User: The target is CCR4-NOT transcription complex subunit 9 from Agaricomycetes.

Target sequence: METGSELSKTVAIFIVQKILLDETGLTYICHTYERFYAVGTVLSNMVNQLVETQAVRLLKHVVRCYLRLSDNLRYHQSYTL

Starting antibody Fv, numbered sequentially along each chain: VH: QVQLVESGGGVVQPGRSLRLSCAASGFSFSLYIAHWVRQAPGKGLEWVAVIFPIVNYTYYTDSVKGRFTISRDNSKNTLYLQMNTLRAEDTAVYYCARETESDKYPDVFIMDVWGKGTTVTVSS VL: DIQMTQSPSSLSASVGDRVTITCRASQSVSSYLNWYQQKPGKAPKLLIYAASNLESGVPSRFSGSGSGTDFTLTISSLQPEDFATYYCQQDISLPFTFGGGTKVEIK

In silico complex, binder last:
């Protein structure tokens, strides 16, 4: 993540979002707590920079990624509880 | 059905405070970007504030920065606008509005559900 | 802040007329321009998003065009229920400013 450019952040967010919107991708990410936590951490690290630069459209995409993770976490919790 | 209902409007003197509420039904407010928009008597629409879910990002139009606070209470499914140091120019009908969830056009900020409005009158 | 200027501020037209409303931004908003309709005593209703995309349930007589700074809302054949005030709004950057409105009266 050395570049830190707007383009690099945009590409990373779209890649993460595309994976999460695919059912297989979401299942893979949420299969273990470690993968779920790692993706959440990546998203969290992006938020501060996006707020600082007022990149509100990218921030909207990050919010949608969280919402998608939240949907499967709810499903995953149903099976583990 | 999806619905927003504003409340808390009234007549107050300049310098006083008022808190507006926006109760949501038919959907979970905690999952949506939400806005306040106001309309002074006989005037056009003025965008006031936005709140993002999850990340708690907020932004305000310049005329209300430092005086108004947008917030939400997820346990009550309710959006708030705390209005401090009210001025005569804050007199308006206040609408709450919800951002669309549609993935069809993820790059737009469109308000697809609006409340009926609540009236705030600031006069001495 | 991006200033949005609508013209005309009001107009009168007959049922069946073609009506054109313009919206000009103080700087480029690309295609990030939405149109709302507001009838007296009611909340605004979304008509058009991203300059030219018709919202679901909106009659096809409404259309939007433009990009950059100059945008147009067109009603191809005005109907009695189109009596309302029309607002443009840019959503490229915060604050998401509205235009001053265009009041359409049917005569």
């Amino acid at each position: 993540m050395e570049t830190g450019s707007e383009l690099s952040k945009t590409v990373a967010i779209f890649i993460v979002q595309k994976i999460l919107l695919d059912e297989t991708g979401l299942t893979y990410i949420c299969h273990t707590y470690e993968r779920f936590y790692a993706v959440g951490t990546v998203l969290s690290n992006m938020v501060n920079q996006l707020v600082e630069t007022q990149a509100v459209r990218l921030l909207k995409h990050v919010v949608r990624c969280y919402l998608r993770l939240s949907d499967n976490l709810r499903y995953h919790q149903s099976y583990t509880l | 059905q999806v619905q927003l209902v504003e409340s808390g409007g009234g007549v107050v003197q300049p310098g006083r405070s008022l808190r507006l509420s926006c109760a949501a039904s038919g959907f979970s407010f905690s999952l949506y970007i939400a806005h306040w928009v106001r309309q002074a008597p006989g005037k056009g629409l003025e965008w006031v504030a936005v709140i993002f879910p999850i990340v708690n990002y907020t932004y305000y139009t310049d005329s209300v920065k430092g005086r108004f606070t947008i917030s939400r209470d997820n346990s009550k499914n309710t959006l708030y606008l705390q209005m401090n140091t009210l001025r005569a120019e804050d007199t308006a009908v206040y609408y709450c509005a919800r951002e669309t969830e549609s993935d069809k056009y993820p790059d737009v900020f469109i308000m697809d559900v609006w409340g009926k409005g609540t009236t705030v009158t600031v006069s001495s | 802040d991006i200033q949005m200027t609508q013209s005309p501020s009001s107009l009168s037209a007959s049922v069946g007329d073609r009506v054109t409303i313009t919206c000009r931004a103080s700087q480029s908003v690309s295609s990030y321009l939405n149109w709302y309709q507001q009838k007296p005593g009611k909340a605004p209703k979304l008509l058009i998003y991203a300059a030219s995309n018709l919202e679901s349930g909106v009659p096809s007589r409404f259309s939007g065009s433009g990009s950059g700074t100059d945008f147009t809302l067109t009603i191809s054949s005005l109907q009695p229920e189109d009596f309302a005030t029309y607002y443009c709004q840019q959503d490229i950057s915060l604050p998401f400013t509205f235009g001053g409105g265009t009041k359409v009266e049917i005569k």

Model: All structures and outcomes here are computed predictions, so real binding may differ.

User: The first candidate combines VH Tyr57Phe, Ser102Pro and Phe109Trp. On the target, the tyrosine touches Val51, Val56 and Leu59, the serine grazes Arg64, and the phenylalanine meets Val56, Arg57 and Lys60. Is it predicted to bind more strongly than the starting design?

Model: No, predicted binding weakens, so the starting design stays. VH Pro102 gains contact with target Arg64 and Leu67, but VH Phe57 loses target Val56 and VH Trp109 loses target Arg57. The poorer fit of the rings may outweigh the gain.

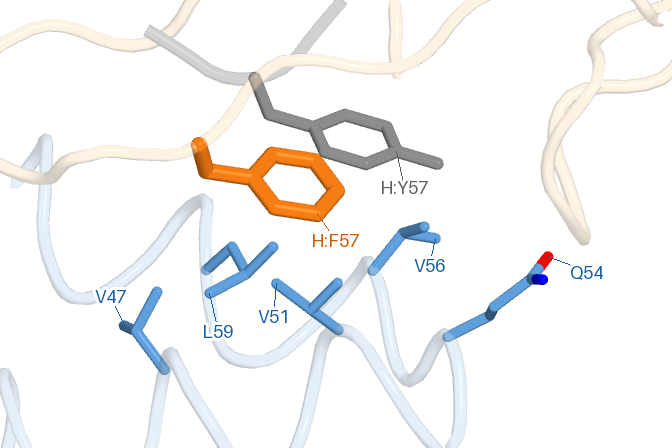
VH Tyr57Phe near target Val51, Val56 and Leu59, with the old side chain gray, the new one orange and target residues blue. Each close-up shows one of several predicted models, with close polar atoms joined by dashes; the discussion ignores those that don't recur across predictions.

User: Is predicted binding preserved with VH Leu31Arg, VH Val55Ile and VL Phe96Tyr? The leucine touches target Leu67, the valine touches Val47, Leu59 and Val63, and the phenylalanine has no steady partner.

Model: Preserved and improved, in the prediction, and all three carry forward. VH Arg31 keeps target Leu67 and forms a salt bridge with Asp71, despite the nearby Arg74. VH Ile55 lies against target Val47, Val63 and Tyr66, while VL Tyr96 hydrogen-bonds to target Lys60. The added polar pairings plausibly help, though no substitution is tested alone.

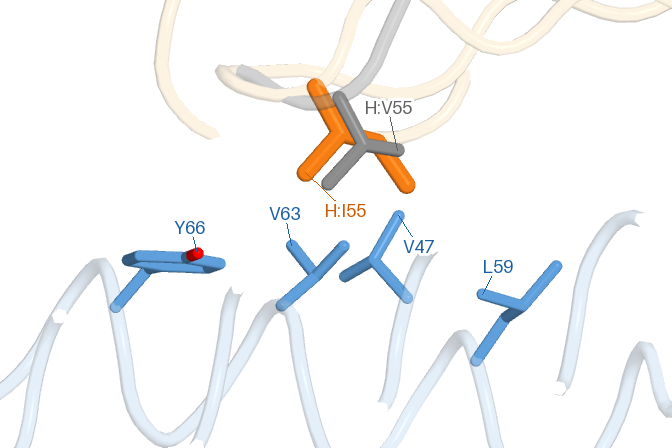
VH Val55Ile among target Val47, Leu59, Val63 and Tyr66.

User: What's the outcome of VH Tyr57Asn, Glu99Asp and Phe109Asp? The tyrosine covers target Val51, Val56 and Leu59, the glutamate pairs with Lys60, and the phenylalanine now rests on Lys60 and His61.

Model: A large reduction in predicted binding. Both aspartates form salt bridges with target Lys60, and VH Asp109 also reaches target Arg64, but VH Asn57 only brushes target Val47. Extra charge pairs apparently cannot replace the packing of two aromatic rings.

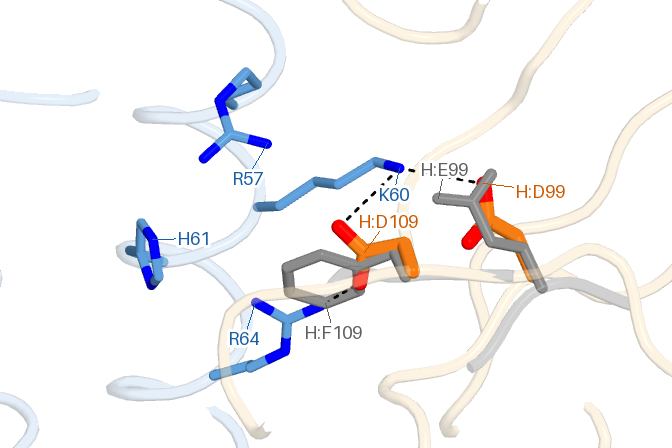
VH Phe109Asp and Glu99Asp beside target Lys60, His61 and Arg64.

User: Are VH Arg31Trp, Ile55Leu and Phe109Asn bad news for modelled binding? The arginine contacts target Leu67 and Asp71, the isoleucine Val47, Val63 and Tyr66, and the phenylalanine Lys60 and His61.

Model: Yes, very bad news for predicted binding. The antibody cannot be placed reliably, so its new contacts are unknown. Removing a salt bridge and an aromatic ring together is a possible cause.

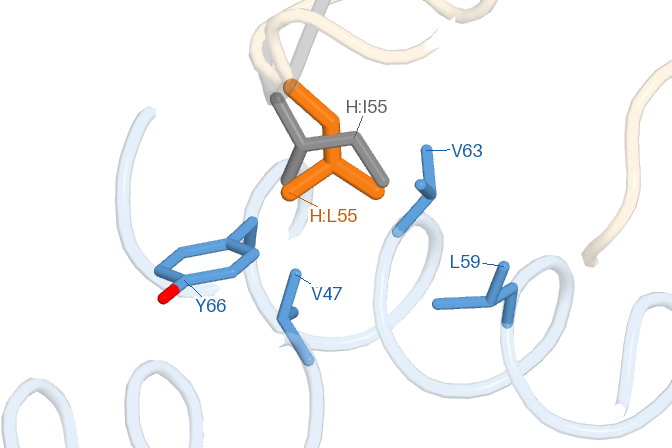
VH Ile55Leu, overlaid on the earlier design's pose, near target Val47, Val63 and Tyr66.

User: Are VH Glu101Trp and Asp107Asn, in CDR-H3, predicted to give stronger binding than the best design so far? The glutamate forms a salt bridge with target Arg64, and the aspartate contacts target Arg57 and His61.

Model: Yes, predicted binding is stronger, and both are kept. VH Trp101 lies across target Arg64 and Leu67, while VH Asn107 keeps target His61 and hydrogen-bonds to Gln17. VH Arg31 also gains a hydrogen bond to target Ser70. A broad ring covering arginine and leucine may be worth more than the lost salt bridge, though the asparagine could share the credit.

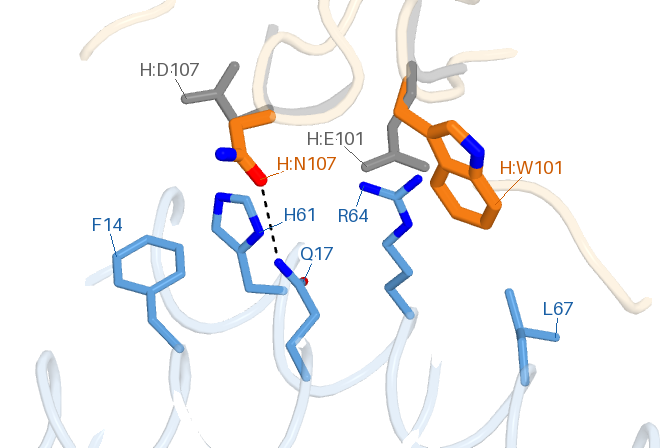
VH Asp107Asn and Glu101Trp with target Gln17, His61, Arg64 and Leu67.

User: Is computed binding preserved with VH Phe52Tyr and Ile54Phe, in CDR-H2? The original phenylalanine sits against target Val56, Leu59 and Lys60, and the isoleucine against Tyr66 and Leu67.

Model: No, it is predicted to fall. VH Tyr52 hydrogen-bonds to the backbone of target Val56 and touches Leu59, Lys60 and Val63, while VH Phe54 keeps the isoleucine's partners. These contacts do not explain the loss.

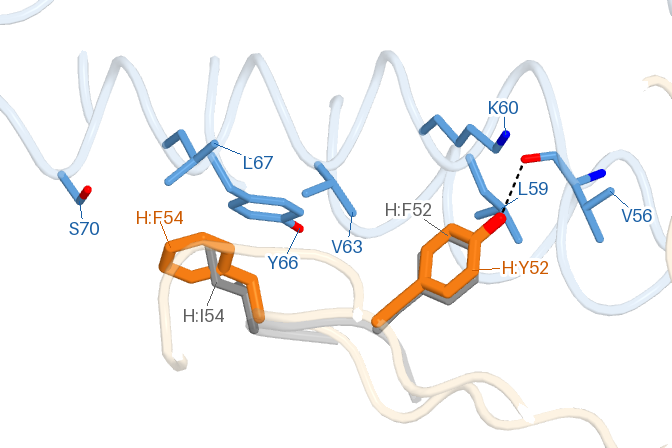
VH Phe52Tyr and Ile54Phe along target Val56, Leu59, Lys60, Tyr66 and Leu67.

User: What's the outcome of VL Ile92Gly? This CDR-L3 isoleucine only grazes target Val56 and Arg57.

Model: No meaningful shift is predicted, so the isoleucine stays. Glycine makes the same marginal contacts, suggesting that this side chain contributes little.

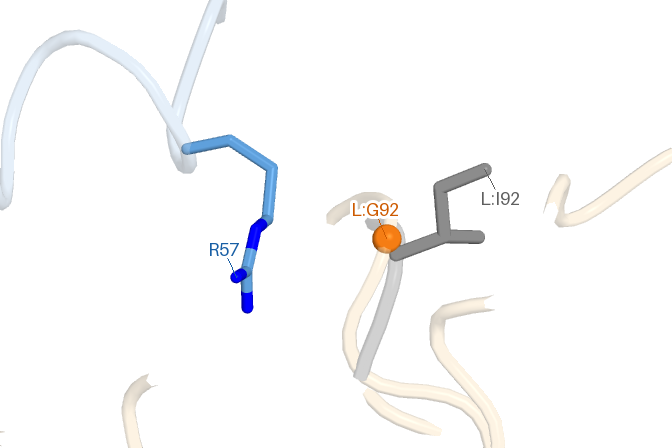
VL Ile92Gly beside target Arg57.

User: Are VH Ile54Val and VL Tyr32Phe bad news? The isoleucine touches target Tyr66 and Leu67, and the tyrosine leans on target Arg57 and hydrogen-bonds to it.

Model: Neither good nor bad in the prediction, and they are not adopted. VH Val54 keeps both partners and adds target Tyr79. VL Phe32 loses the hydrogen bond but still lies against target Arg57. Retained packing may be enough at both positions.

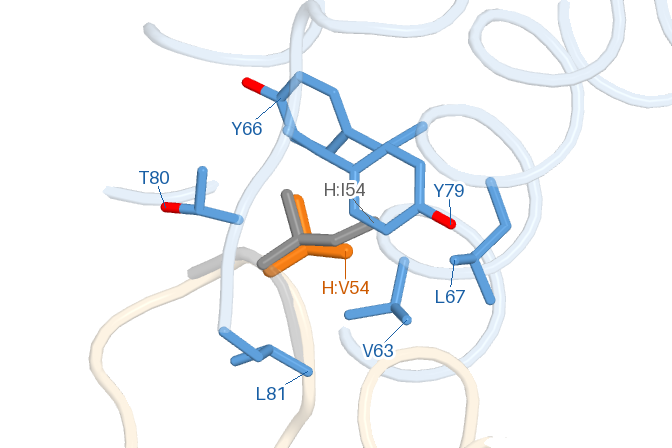
VH Ile54Val near target Tyr66, Leu67 and Tyr79.

User: Are VH Trp101Asn and Phe109Val expected to strengthen binding? The tryptophan covers target Arg64 and Leu67, and the phenylalanine covers Lys60 and His61.

Model: No, modelled binding weakens. VH Asn101 makes a backbone hydrogen bond with target Arg64, and VH Val109 scarcely reaches target Lys60. The smaller side chains probably leave too much of this helix uncovered.

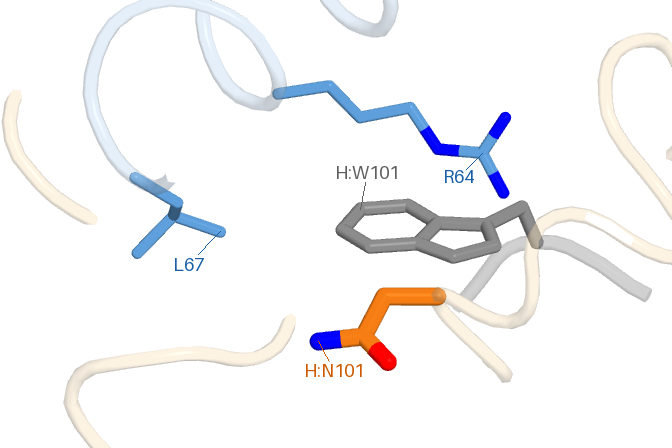
VH Trp101Asn beside target Arg64 and Leu67.

User: Is modelled binding preserved when VH Arg31Leu, Trp101Glu and Asn107Asp restore the starting residues? The arginine contacts target Leu67, Ser70 and Asp71, the tryptophan Arg64 and Leu67, and the asparagine Gln17 and His61.

Model: No, predicted binding is greatly reduced. VH Leu31 touches only target Ser70, VH Glu101 meets target Arg64 without a salt bridge, and VH Asp107 just brushes that arginine. Losing the links to target Asp71 and Gln17, along with packing against Leu67, likely accounts for the drop.

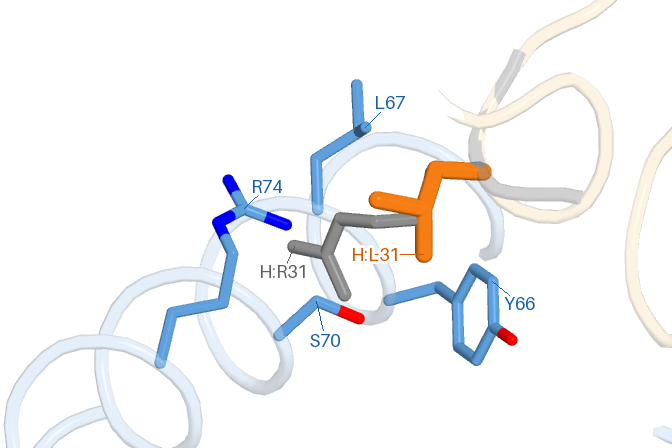
VH Arg31Leu near target Leu67, Ser70 and Arg74, with the old binder overlaid on the new pose.

User: What's the outcome of VH Tyr57Arg alone? The tyrosine currently rests on target Val51 and Leu59.

Model: A predicted improvement, making this the best design so far. VH Arg57 hydrogen-bonds to the backbone of target Val47 and Leu50, where a helix gives way to a loop. Nearby, VH Tyr59 gains a hydrogen bond to the backbone of target Val51 and contact with Thr53. Arginine's reach and hydrogen-bond donors probably suit the carbonyls available at a helix end.

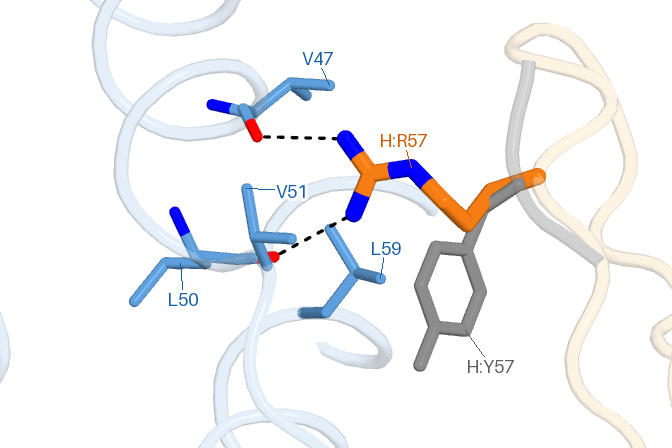
VH Tyr57Arg with target Val47, Leu50, Val51 and Leu59.

User: Are VH Tyr59Ala, Glu99Gln and Phe109Ser bad news? The tyrosine contacts target Val51, Thr53 and Val56, the glutamate pairs with Lys60, and the phenylalanine covers Lys60 and His61.

Model: Yes, binding is expected to be far weaker. VH Ala59 has no stable contact and VH Gln99 loses the salt bridge, although VH Ser109 hydrogen-bonds to target Lys60. VH Arg57 also loses its bonds to the target backbone. The damage probably comes from loosening the hold on both the loop and the lysine.

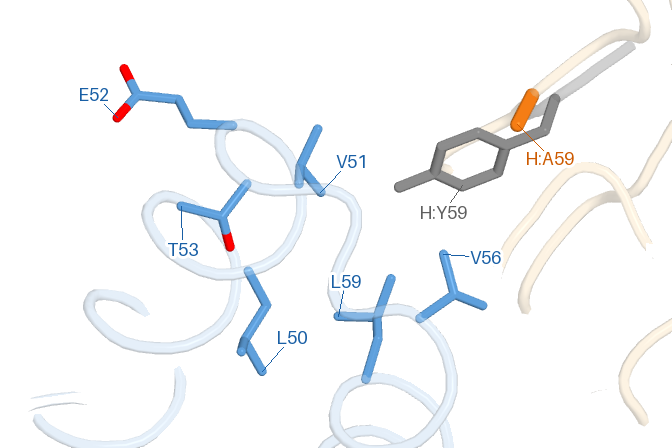
VH Tyr59Ala near target Val51, Thr53 and Val56.

User: Are VH Phe52Leu and Tyr59Gln predicted to bring stronger binding? The phenylalanine sits among target Val56, Leu59, Lys60 and Val63, and the tyrosine meets Val51, Thr53 and Val56.

Model: No, computed binding weakens. VH Leu52 retains only target Leu59 and Val63, and VH Gln59 only target Thr53, which VL Leu94 now releases. The rings seem to span this surface better than their replacements.

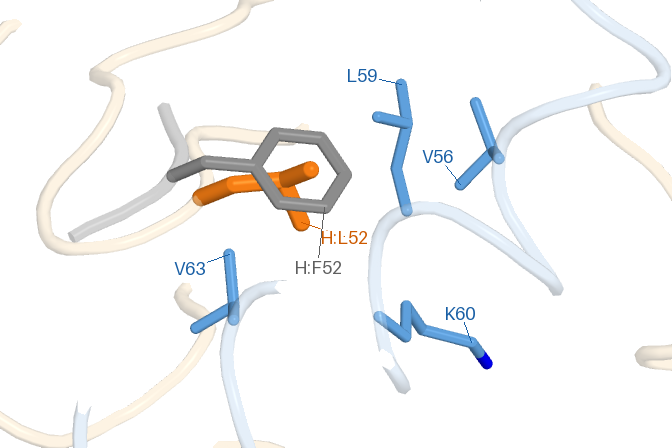
VH Phe52Leu among target Val56, Leu59, Lys60 and Val63.

User: Is modelled binding preserved with VH Pro53Val? The proline touches target Val63.

Model: No, the prediction shows a reduction. VH Val53 makes no lasting contact, although VH Ile54 picks up target Val63. Proline's rigid ring may hold CDR-H2 in a shape that fits the helix.

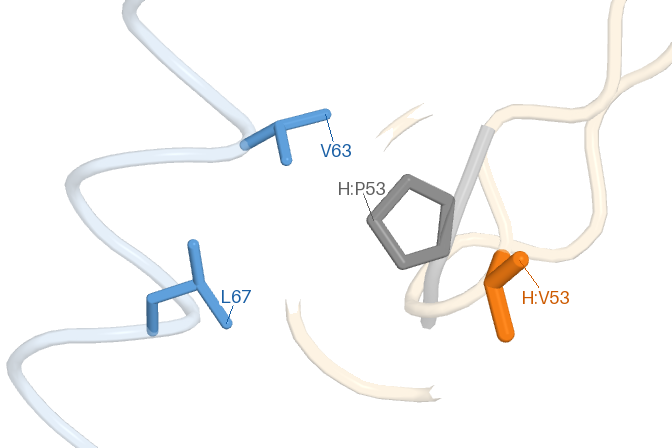
VH Pro53Val near target Val63 and Leu67.

User: What's the outcome of VH Phe52Gly, VH Phe109Glu and VL Tyr32Trp? The phenylalanines both touch target Lys60 and its neighbours, and the tyrosine holds target Arg57.

Model: A large predicted reduction. No reliable binding arrangement emerges, so there are no new contacts to interpret. Stripping both rings from around target Lys60 is a plausible cause, though the tryptophan may contribute.

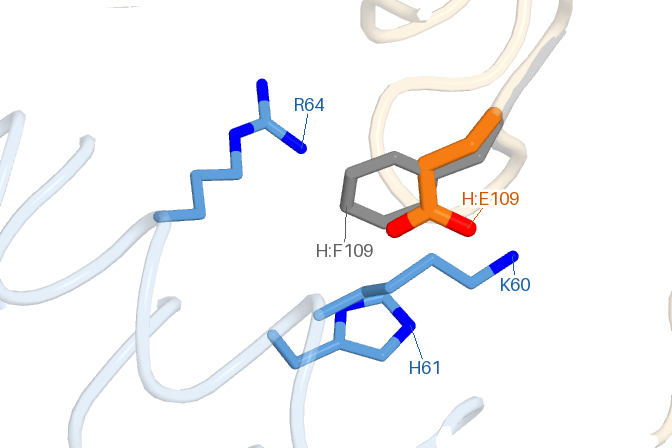
VH Phe109Glu, overlaid on the earlier design's pose, beside target Lys60, His61 and Arg64.

User: Are VH Ile54Pro and Phe109Leu bad news? The isoleucine lies against target Tyr66 and Leu67, and the phenylalanine against Lys60 and His61.

Model: Yes, predicted binding suffers. VH Pro54 keeps only target Tyr66, and VH Leu109 only target Lys60. VH Ile55 also loses target Leu59 and Val63. A second consecutive proline may distort CDR-H2, while leucine covers less than the ring it replaces.

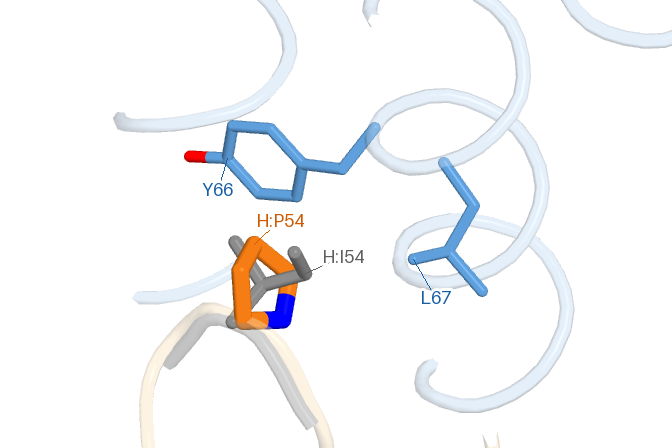
VH Ile54Pro beside target Tyr66 and Leu67.

User: Are VH Arg57Ser, VH Phe109Leu and VL Leu94Val predicted to strengthen binding? The arginine bonds to the backbone of target Val47 and Leu50, the phenylalanine covers Lys60 and His61, and the VL leucine touches Thr53 and Val56, with backbone hydrogen bonds to Thr53.

Model: No, weaker binding is expected. VH Ser57 merely grazes target Leu59, VH Leu109 misses target His61, and VL Val94 keeps only target Val56. VH Tyr59 also loses target Val51 and Thr53, so a looser grip on that loop is a likely factor.

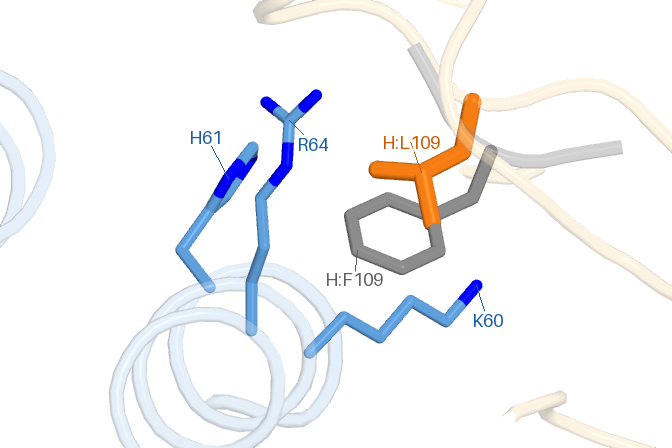
VH Phe109Leu with target Lys60, His61 and Arg64.

User: Which design is best overall?

Model: The candidate that adds VH Tyr57Arg, which also carries VH Leu31Arg, Val55Ile, Glu101Trp and Asp107Asn, plus VL Phe96Tyr. It is predicted to bind far better than the starting design, with a confidently modelled interface.

Final design: VH: QVQLVESGGGVVQPGRSLRLSCAASGFSFSRYIAHWVRQAPGKGLEWVAVIFPIINRTYYTDSVKGRFTISRDNSKNTLYLQMNTLRAEDTAVYYCARETWSDKYPNVFIMDVWGKGTTVTVSS VL: DIQMTQSPSSLSASVGDRVTITCRASQSVSSYLNWYQQKPGKAPKLLIYAASNLESGVPSRFSGSGSGTDFTLTISSLQPEDFATYYCQQDISLPYTFGGGTKVEIK

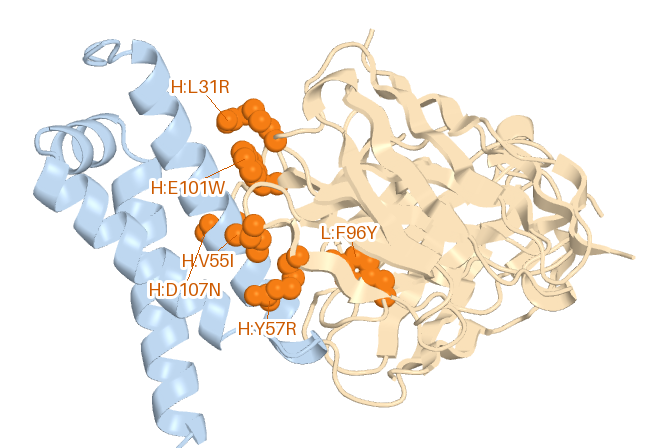
The whole final complex, with the target pale blue, the binder pale orange and side chains that differ from the start as orange spheres.

User: What does this target want from a binder?

Model: The predictions favor hydrophobic cover along the target helix from Val56 to Leu67, supplied by VH Phe52, Pro53, Ile54, Ile55, Trp101 and Phe109. Target Lys60 is central, flanked by the two phenylalanines and paired with the acid of VH Glu99 and the hydroxyl of VL Tyr96.

Around that core, they favor well-placed polar groups: VH Arg31 for target Ser70 and Asp71, VH Asn107 for target Gln17, and VH Arg57 and Tyr59 for the target backbone at Val47, Leu50 and Val51. VL Leu94 holds target Thr53, and a ring at VL position 32 meets target Arg57. Glycine is tolerated at VL position 92, as is VH Val54 together with VL Phe32.

They disfavor replacing VH Pro53, enlarging VH positions 52 and 54 together, and trading interface rings for small or acidic side chains, even when new salt bridges form. Every candidate replacing VH Phe109 is predicted to bind worse, although each carries other substitutions too.